Researcher: The target is a putative phosphoglycerate mutase from Actinomycetota.

Target sequence: MRLYLTRHGQTASNVGRLLDTAAPGADLTDLGRQQARDLVERVATMLAVEDLGAVYASDLVRARQTATPLAQSLGLDVVVVDGLREIQAGDWEMTDDWMPFVEAVTRWGDDPTERIPGGETGVEFMQRYEDALLRIAGDGHSAALAVSHGAAIRCWTTATFGLGTDFFATRNLDNTLVVTLEHEPSTGWGLVAWGDEPVVDA

Starting nanobody sequence: QLQLVESGGGLVQAGGSMRLSCAASGSFFGLRMGWHRQAPGKQRELVAAIGFFRTYYDDSVKGRFTISRDNTKNTVYLQMNSLKVEDTAVYYCARSVRFSDRVIYYWGQGTQVTVSS

The predicted pose of the binder on its target:
Amino acid sequence: MRLYLTRHGQTASNVGRLLDTAAPGADLTDLGRQQARDLVERVATMLAVEDLGAVYASDLVRARQTATPLAQSLGLDVVVVDGLREIQAGDWEMTDDWMPFVEAVTRWGDDPTERIPGGETGVEFMQRYEDALLRIAGDGHSAALAVSHGAAIRCWTTATFGLGTDFFATRNLDNTLVVTLEHEPSTGWGLVAWGDEPVVDA
Amino acid sequence: QLQLVESGGGLVQAGGSMRLSCAASGSFFGLRMGWHRQAPGKQRELVAAIGFFRTYYDDSVKGRFTISRDNTKNTVYLQMNSLKVEDTAVYYCARSVRFSDRVIYYWGQGTQVTVSS
Repeated sequence: MRLYLTRHGQTASNVGRLLDTAAPGADLTDLGRQQARDLVERVATMLAVEDLGAVYASDLVRARQTATPLAQSLGLDVVVVDGLREIQAGDWEMTDDWMPFVEAVTRWGDDPTERIPGGETGVEFMQRYEDALLRIAGDGHSAALAVSHGAAIRCWTTATFGLGTDFFATRNLDNTLVVTLEHEPSTGWGLVAWGDEPVVDA
Repeated sequence: QLQLVESGGGLVQAGGSMRLSCAASGSFFGLRMGWHRQAPGKQRELVAAIGFFRTYYDDSVKGRFTISRDNTKNTVYLQMNSLKVEDTAVYYCARSVRFSDRVIYYWGQGTQVTVSS
């Protein structure tokens, strides 16, 4: 099956550069709502001849709001999947200094049992995120879209596909940028594209 | 570059058990790992694979073999029970990554498993 994984639209926390990870989270800005509407057309262009069988989102308000215009345009409901939540920042919630959070998530590459203070470990995050993605892959749709979060998408893709540890510097993940994935039982997850750029072996 | 080193192979009687280990030179957290085998004159075939926690087994080994991983030791294991003569092969540890329409494998050196009647 093919999975389109996207980051929610802009929020006031994004504008303020605040680490907003807890439920319910900030609402979309006016720009964020426009990004959600623009996503409808971008997805139609990307799919060409194949319709989405389902639209998923994390239970955070910004993710559900981003998914809603696309789901409505297809006559679908948004399926809420809690495991798609952002990495929990714990004691660093709503900080404007992201470096401790980025460093902790980066260290999961060497020690996935390290806990973000008041938050998650790498093992806990990867287990719930992988469970959520595998649930989606097992629902029997040939194609689906899921709305998730910036750090969660970057962390999971870096770990799963063996990408570099300087992830925030090497790959752009703007609001509503779409990561294209495939899943097959025998070969697992495949990374097909990052935005408009196909990902191929060099 | 991630290096993979298999150990634990050798000679075993049919019906016996053996555990293979694969040590990685660095972290494989989140990577898909697997065991393949190649019998004389045959193609290398997937035996078992493990993602973060989800496992896959070839039908010929289901219920007899168990794949597992220890992310803190960067080690993958293959527990082989109720061994049969047809399980005789060189066993290779592999990391696999799928990009677009290709699966890329990074292989270990292999370890010989010989099952005698």

Modeller: All structures and binding outcomes here are computed predictions, not laboratory measurements.

Researcher: Numbering each chain sequentially, take the binder's Ser27Leu in CDR1. Does predicted binding go up, go down or stay flat?

Modeller: Down. Neither this mutant nor the starting design is placed reliably on the target, so contacts cannot explain why. The starting design remains the template.

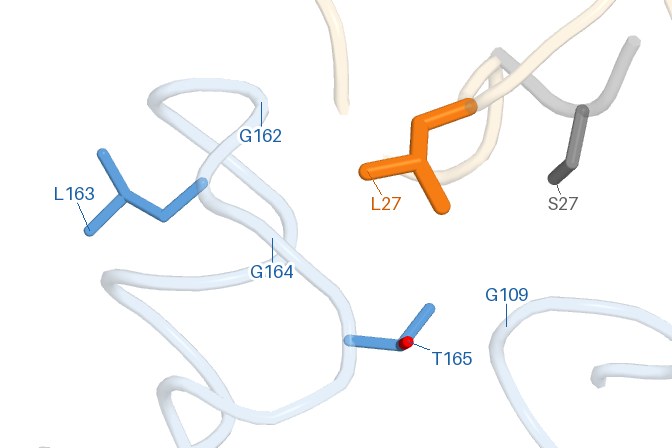
Ser27Leu, with the old side chain gray, the new one orange, and target residues including Gly109 and Leu163 blue. The close-ups each come from a single predicted structure, whose polar contacts are dashed; only those that persist from model to model count as bonds in the text.

Researcher: Is Arg54Ser, in CDR2, predicted to strengthen or weaken binding?

Modeller: To strengthen it greatly. The binder now takes a defined position, with its Ser54 just grazing target Leu134. So little contact suggests that the gain comes from removing a long, charged side chain that fits poorly. This mutant becomes the template.

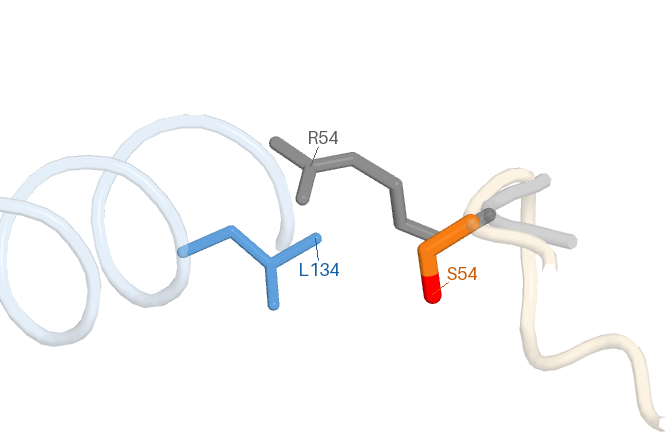
Arg54Ser beside target Leu134.

Researcher: How would you characterise the outcome of Arg102Tyr, in CDR3?

Modeller: Severely impaired binding is predicted. The arginine has no stable partner in the template, yet with tyrosine the whole placement becomes uncertain. The contacts leave this unexplained.

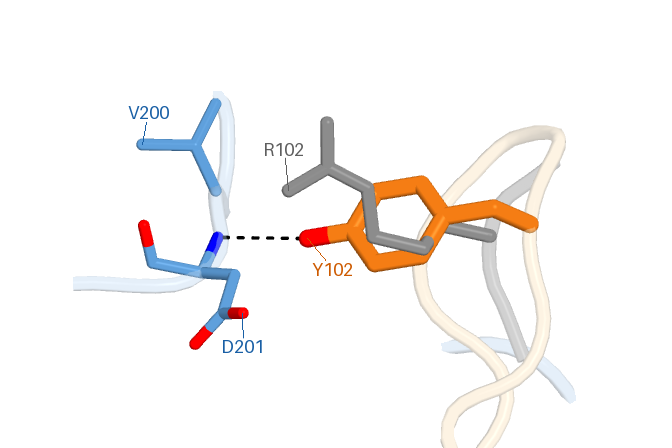
Arg102Tyr with target Val200 and Asp201.

Researcher: Is Ser27Thr, in CDR1, deleterious to binding or not?

Modeller: It is predicted to be deleterious. Serine hydrogen-bonds to the backbone of target Gly109, whereas threonine only brushes that residue. Its extra methyl group may keep the hydroxyl from lining up.

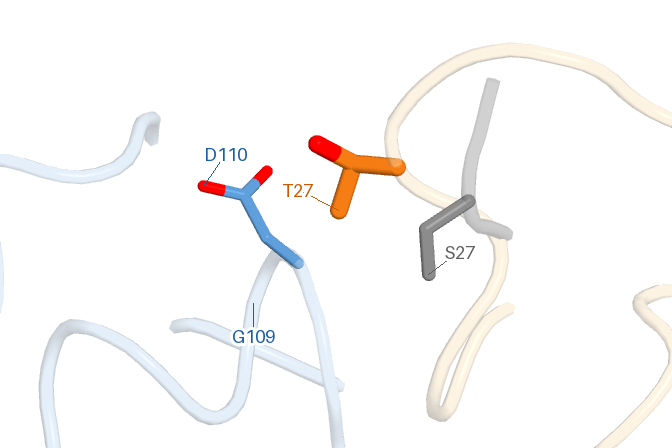
Ser27Thr with target Gly109 and Asp110.

Researcher: Up, down or flat for Phe29Ser, in CDR1?

Modeller: Predicted binding goes far down. The phenylalanine nestles against target Pro112, Gly122, Val123 and Met126, and with serine no reliable complex emerges. A small polar group probably cannot cover this hydrophobic patch.

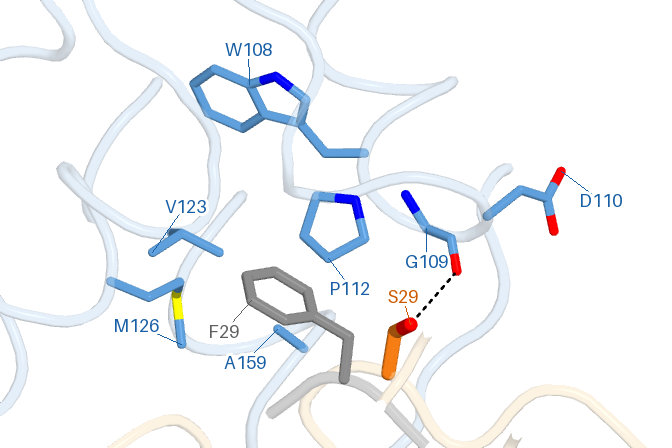
Phe29Ser with target residues including Pro112, Val123 and Met126.

Researcher: Should Arg102Leu, in CDR3, strengthen or weaken binding?

Modeller: It is predicted to weaken it. Neither side chain holds a lasting contact, so the cause is unclear. Since tyrosine also loses here, the positive charge may matter.

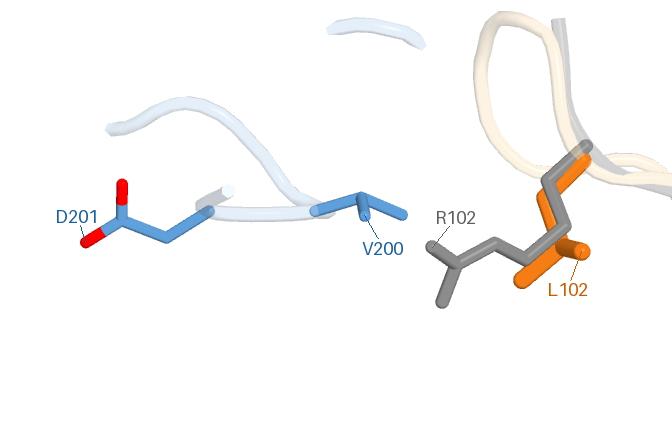
Arg102Leu with target Val200 and Asp201.

Researcher: Characterise the outcome of Ser100Tyr, also in CDR3.

Modeller: Greatly impaired binding, as modelled. Both residues form a backbone-to-backbone hydrogen bond with target Leu191, and tyrosine adds packing against target Val192. The contacts don't account for the drop, though a bulky ring may be awkward so close to the target's strand.

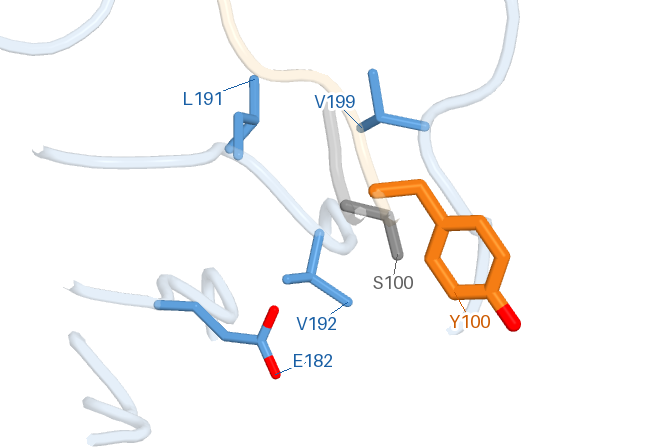
Ser100Tyr with target Glu182, Leu191, Val192 and Val199.

Researcher: Is Val97Leu, in the same loop, deleterious or not?

Modeller: Strongly deleterious, by prediction. Leucine rests on target Phe161 just as valine does, but elsewhere the binder's Phe53 loses contact with target Leu134. The longer side chain may shift how the binder sits.

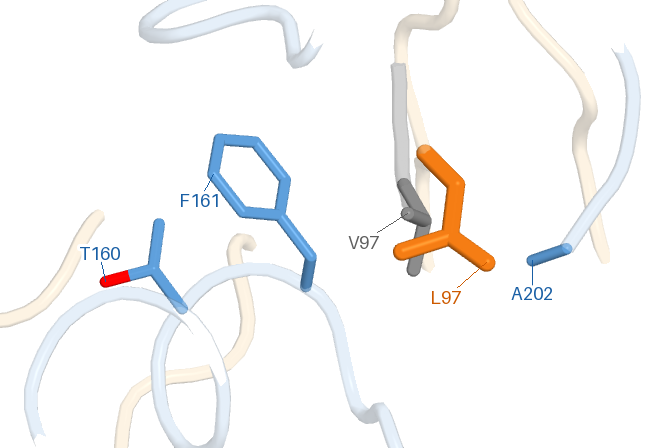
Val97Leu with target Thr160, Phe161 and Ala202.

Researcher: Does Tyr56Val, in CDR2, send binding up or down, or leave it flat?

Modeller: Down, in the prediction. Tyrosine lies against target loop residues Pro185 and Ser186, which valine hardly reaches. The binder's Arg32 also loses its hydrogen bond to that proline's backbone, so the ring may support neighbouring contacts too.

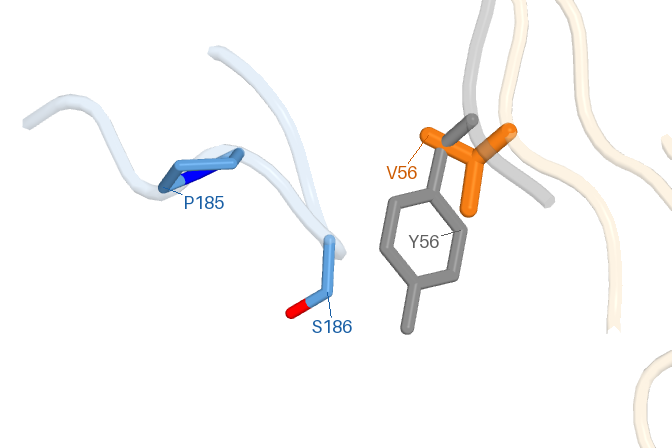
Tyr56Val with target Pro185 and Ser186.

Researcher: Is Arg32Gln, in CDR1, expected to strengthen or weaken binding?

Modeller: To weaken it sharply. Arginine hydrogen-bonds to the backbone of target Pro185 and Ser186 and lies along Thr187 and Gly188. With glutamine, the binder has no dependable placement. The shorter, neutral amide probably cannot replace arginine's reach and array of hydrogen-bond donors.

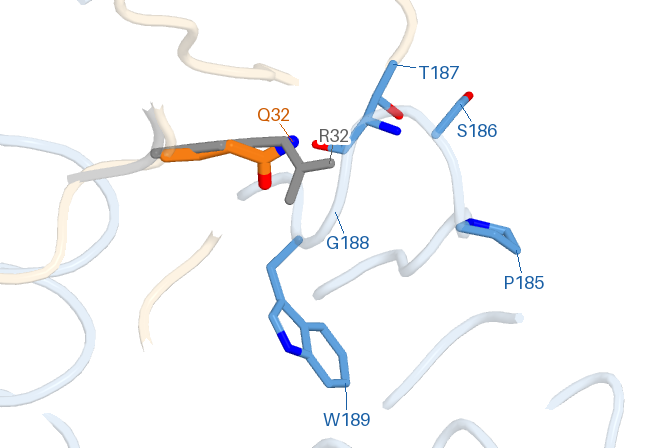
Arg32Gln with target Pro185 through Trp189.

Researcher: What is the binding outcome of Val97Tyr, in CDR3?

Modeller: Predicted binding is badly impaired. Valine's fit against target Phe161 gives way to an uncertain complex. Together with the leucine result, this suggests little room for anything larger than valine.

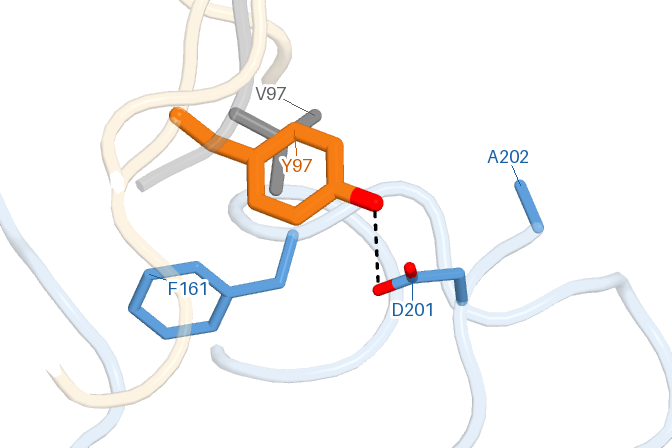
Val97Tyr with target Phe161, Asp201 and Ala202.

Researcher: Is Phe29Leu, in CDR1, deleterious or not?

Modeller: It is predicted to be highly deleterious. Leucine keeps the contact with target Pro112 but loses Gly122, Val123 and Met126. With serine and leucine both falling short, this patch seems to need the breadth of an aromatic ring as well as hydrophobicity.

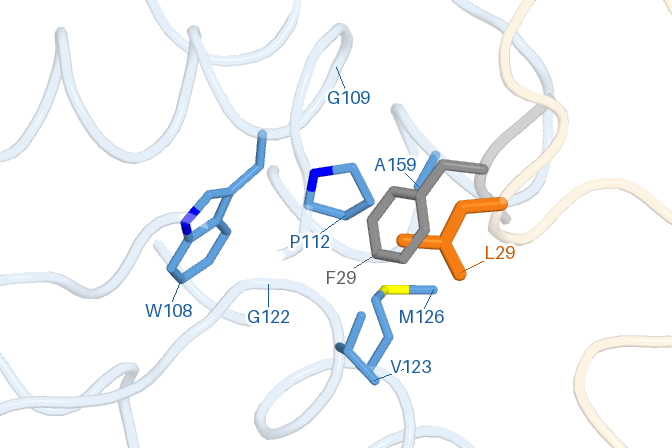
Phe29Leu with target residues including Pro112, Gly122, Val123 and Met126.

Researcher: Up, down or flat for Arg32Asn, in CDR1?

Modeller: Computed binding goes steeply down. Arginine's hold on target Pro185 through Gly188 is replaced by no clear binding arrangement. Asparagine is shorter still than glutamine, which supports the idea that length, charge or both are needed.

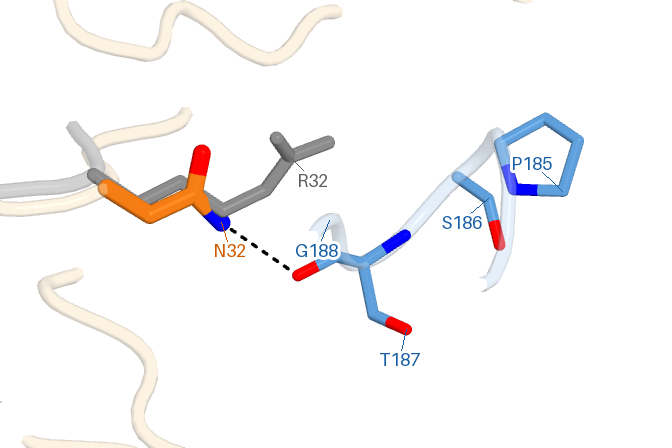
Arg32Asn with target Pro185 through Gly188.

Researcher: Does Phe28Ile, in CDR1, strengthen or weaken predicted binding?

Modeller: It strengthens it. Neither residue touches the target consistently, and the binder's Arg98 even loses a hydrogen bond to the backbone of target Gly188 and its packing against target Trp189. The contacts therefore offer no reason for the gain. The template is now Phe28Ile+Arg54Ser.

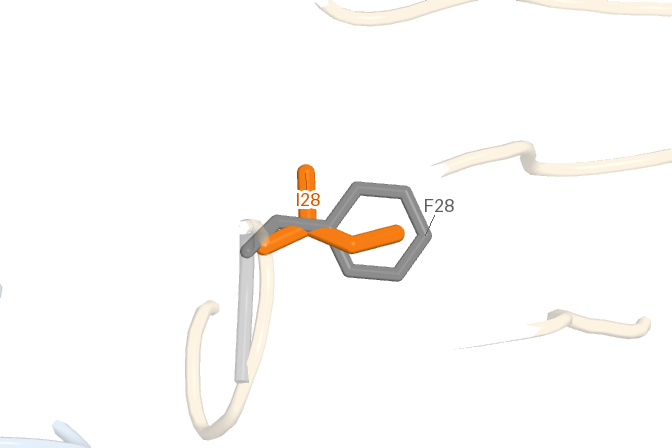
Phe28Ile, with no target residue near enough to be drawn.

Researcher: Characterise the outcome of Phe53Val, in CDR2.

Modeller: Improved binding is predicted. Phenylalanine lies across Gln127, Glu130, Asp131 and Leu134 on a target helix. Valine keeps only Gln127 and Glu130, while the binder's Phe99 gains contact with target Ala202. Taking a bulky ring off this mostly polar surface may let the binder settle better. The substitution joins the template.

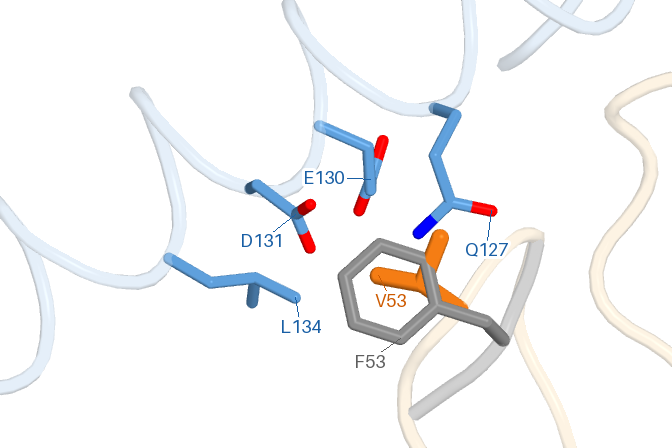
Phe53Val with target Gln127, Glu130, Asp131 and Leu134.

Researcher: Is Val53Arg, at that same position, deleterious or not?

Modeller: It is predicted to be about neutral. Arginine retains the packing against target Gln127 and Glu130 and adds a salt bridge to Asp131. Binder Phe52 trades target Val123 for Glu130, and binder Ile104 picks up target Asp201. However, binder Ser27 loses its hydrogen bond to target Gly109, and binder Phe99 leaves target Ala202. The gains and losses plausibly cancel, and the template keeps valine.

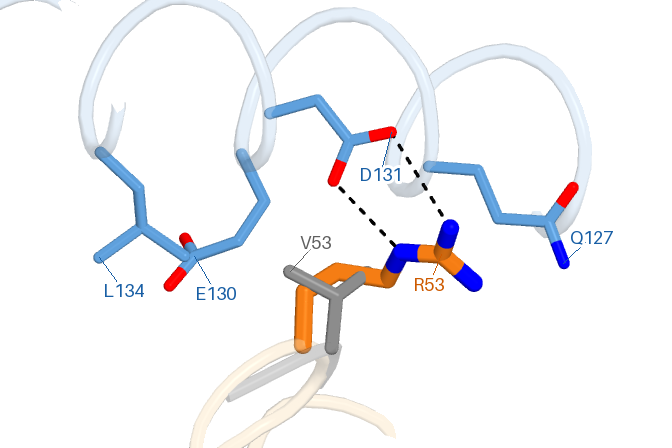
Val53Arg with target Gln127, Glu130, Asp131 and Leu134.

Researcher: Which design ranks best overall?

Modeller: Phe28Ile+Phe53Val+Arg54Ser, which has a confidently modelled interface and far better predicted binding than the start.

Its sequence: QLQLVESGGGLVQAGGSMRLSCAASGSIFGLRMGWHRQAPGKQRELVAAIGFVSTYYDDSVKGRFTISRDNTKNTVYLQMNSLKVEDTAVYYCARSVRFSDRVIYYWGQGTQVTVSS

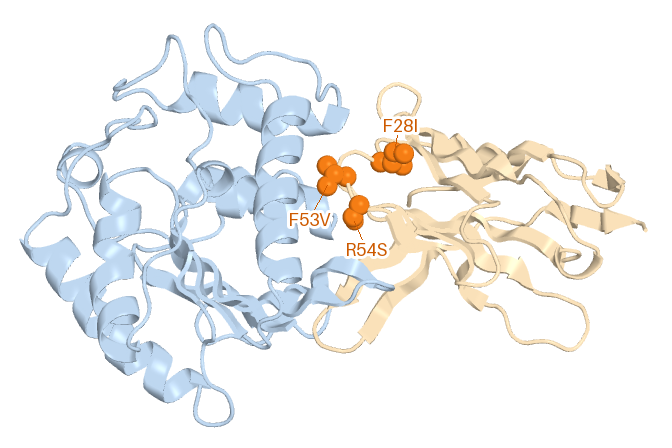
The whole final complex, with the target pale blue, the binder pale orange, and the Phe28Ile+Phe53Val+Arg54Ser side chains as orange spheres.

Researcher: What does this target want from a binder?

Modeller: In CDR1, the predictions favor an aromatic Phe29 on the hydrophobic patch around target Pro112, Val123 and Met126. They also favor a small Ser27 bonding to the backbone of target Gly109, and a long Arg32 donating hydrogen bonds to the backbone of target Pro185 through Thr187. In CDR2, the ring of Tyr56 covers that same target loop. In CDR3, a compact Val97 suits target Phe161, and a small Ser100 pairs its backbone with target Leu191. Arginine is preferred at binder position 102, where it forms a salt bridge with target Asp201 in the final complex.

That complex also has binder Arg98 in a salt bridge with target Glu182, binder Phe52 against the helix bearing target Met126, and binder Phe99 among target Phe161, Leu163 and Leu191, although no mutant tests those positions.

On the binder, the predictions favor isoleucine over phenylalanine at 28, valine or arginine over phenylalanine at 53, and especially serine over arginine at 54. They argue against enlarging residues 27, 97 or 100, shrinking 29, 32 or 56, or assuming that an added contact makes a better design.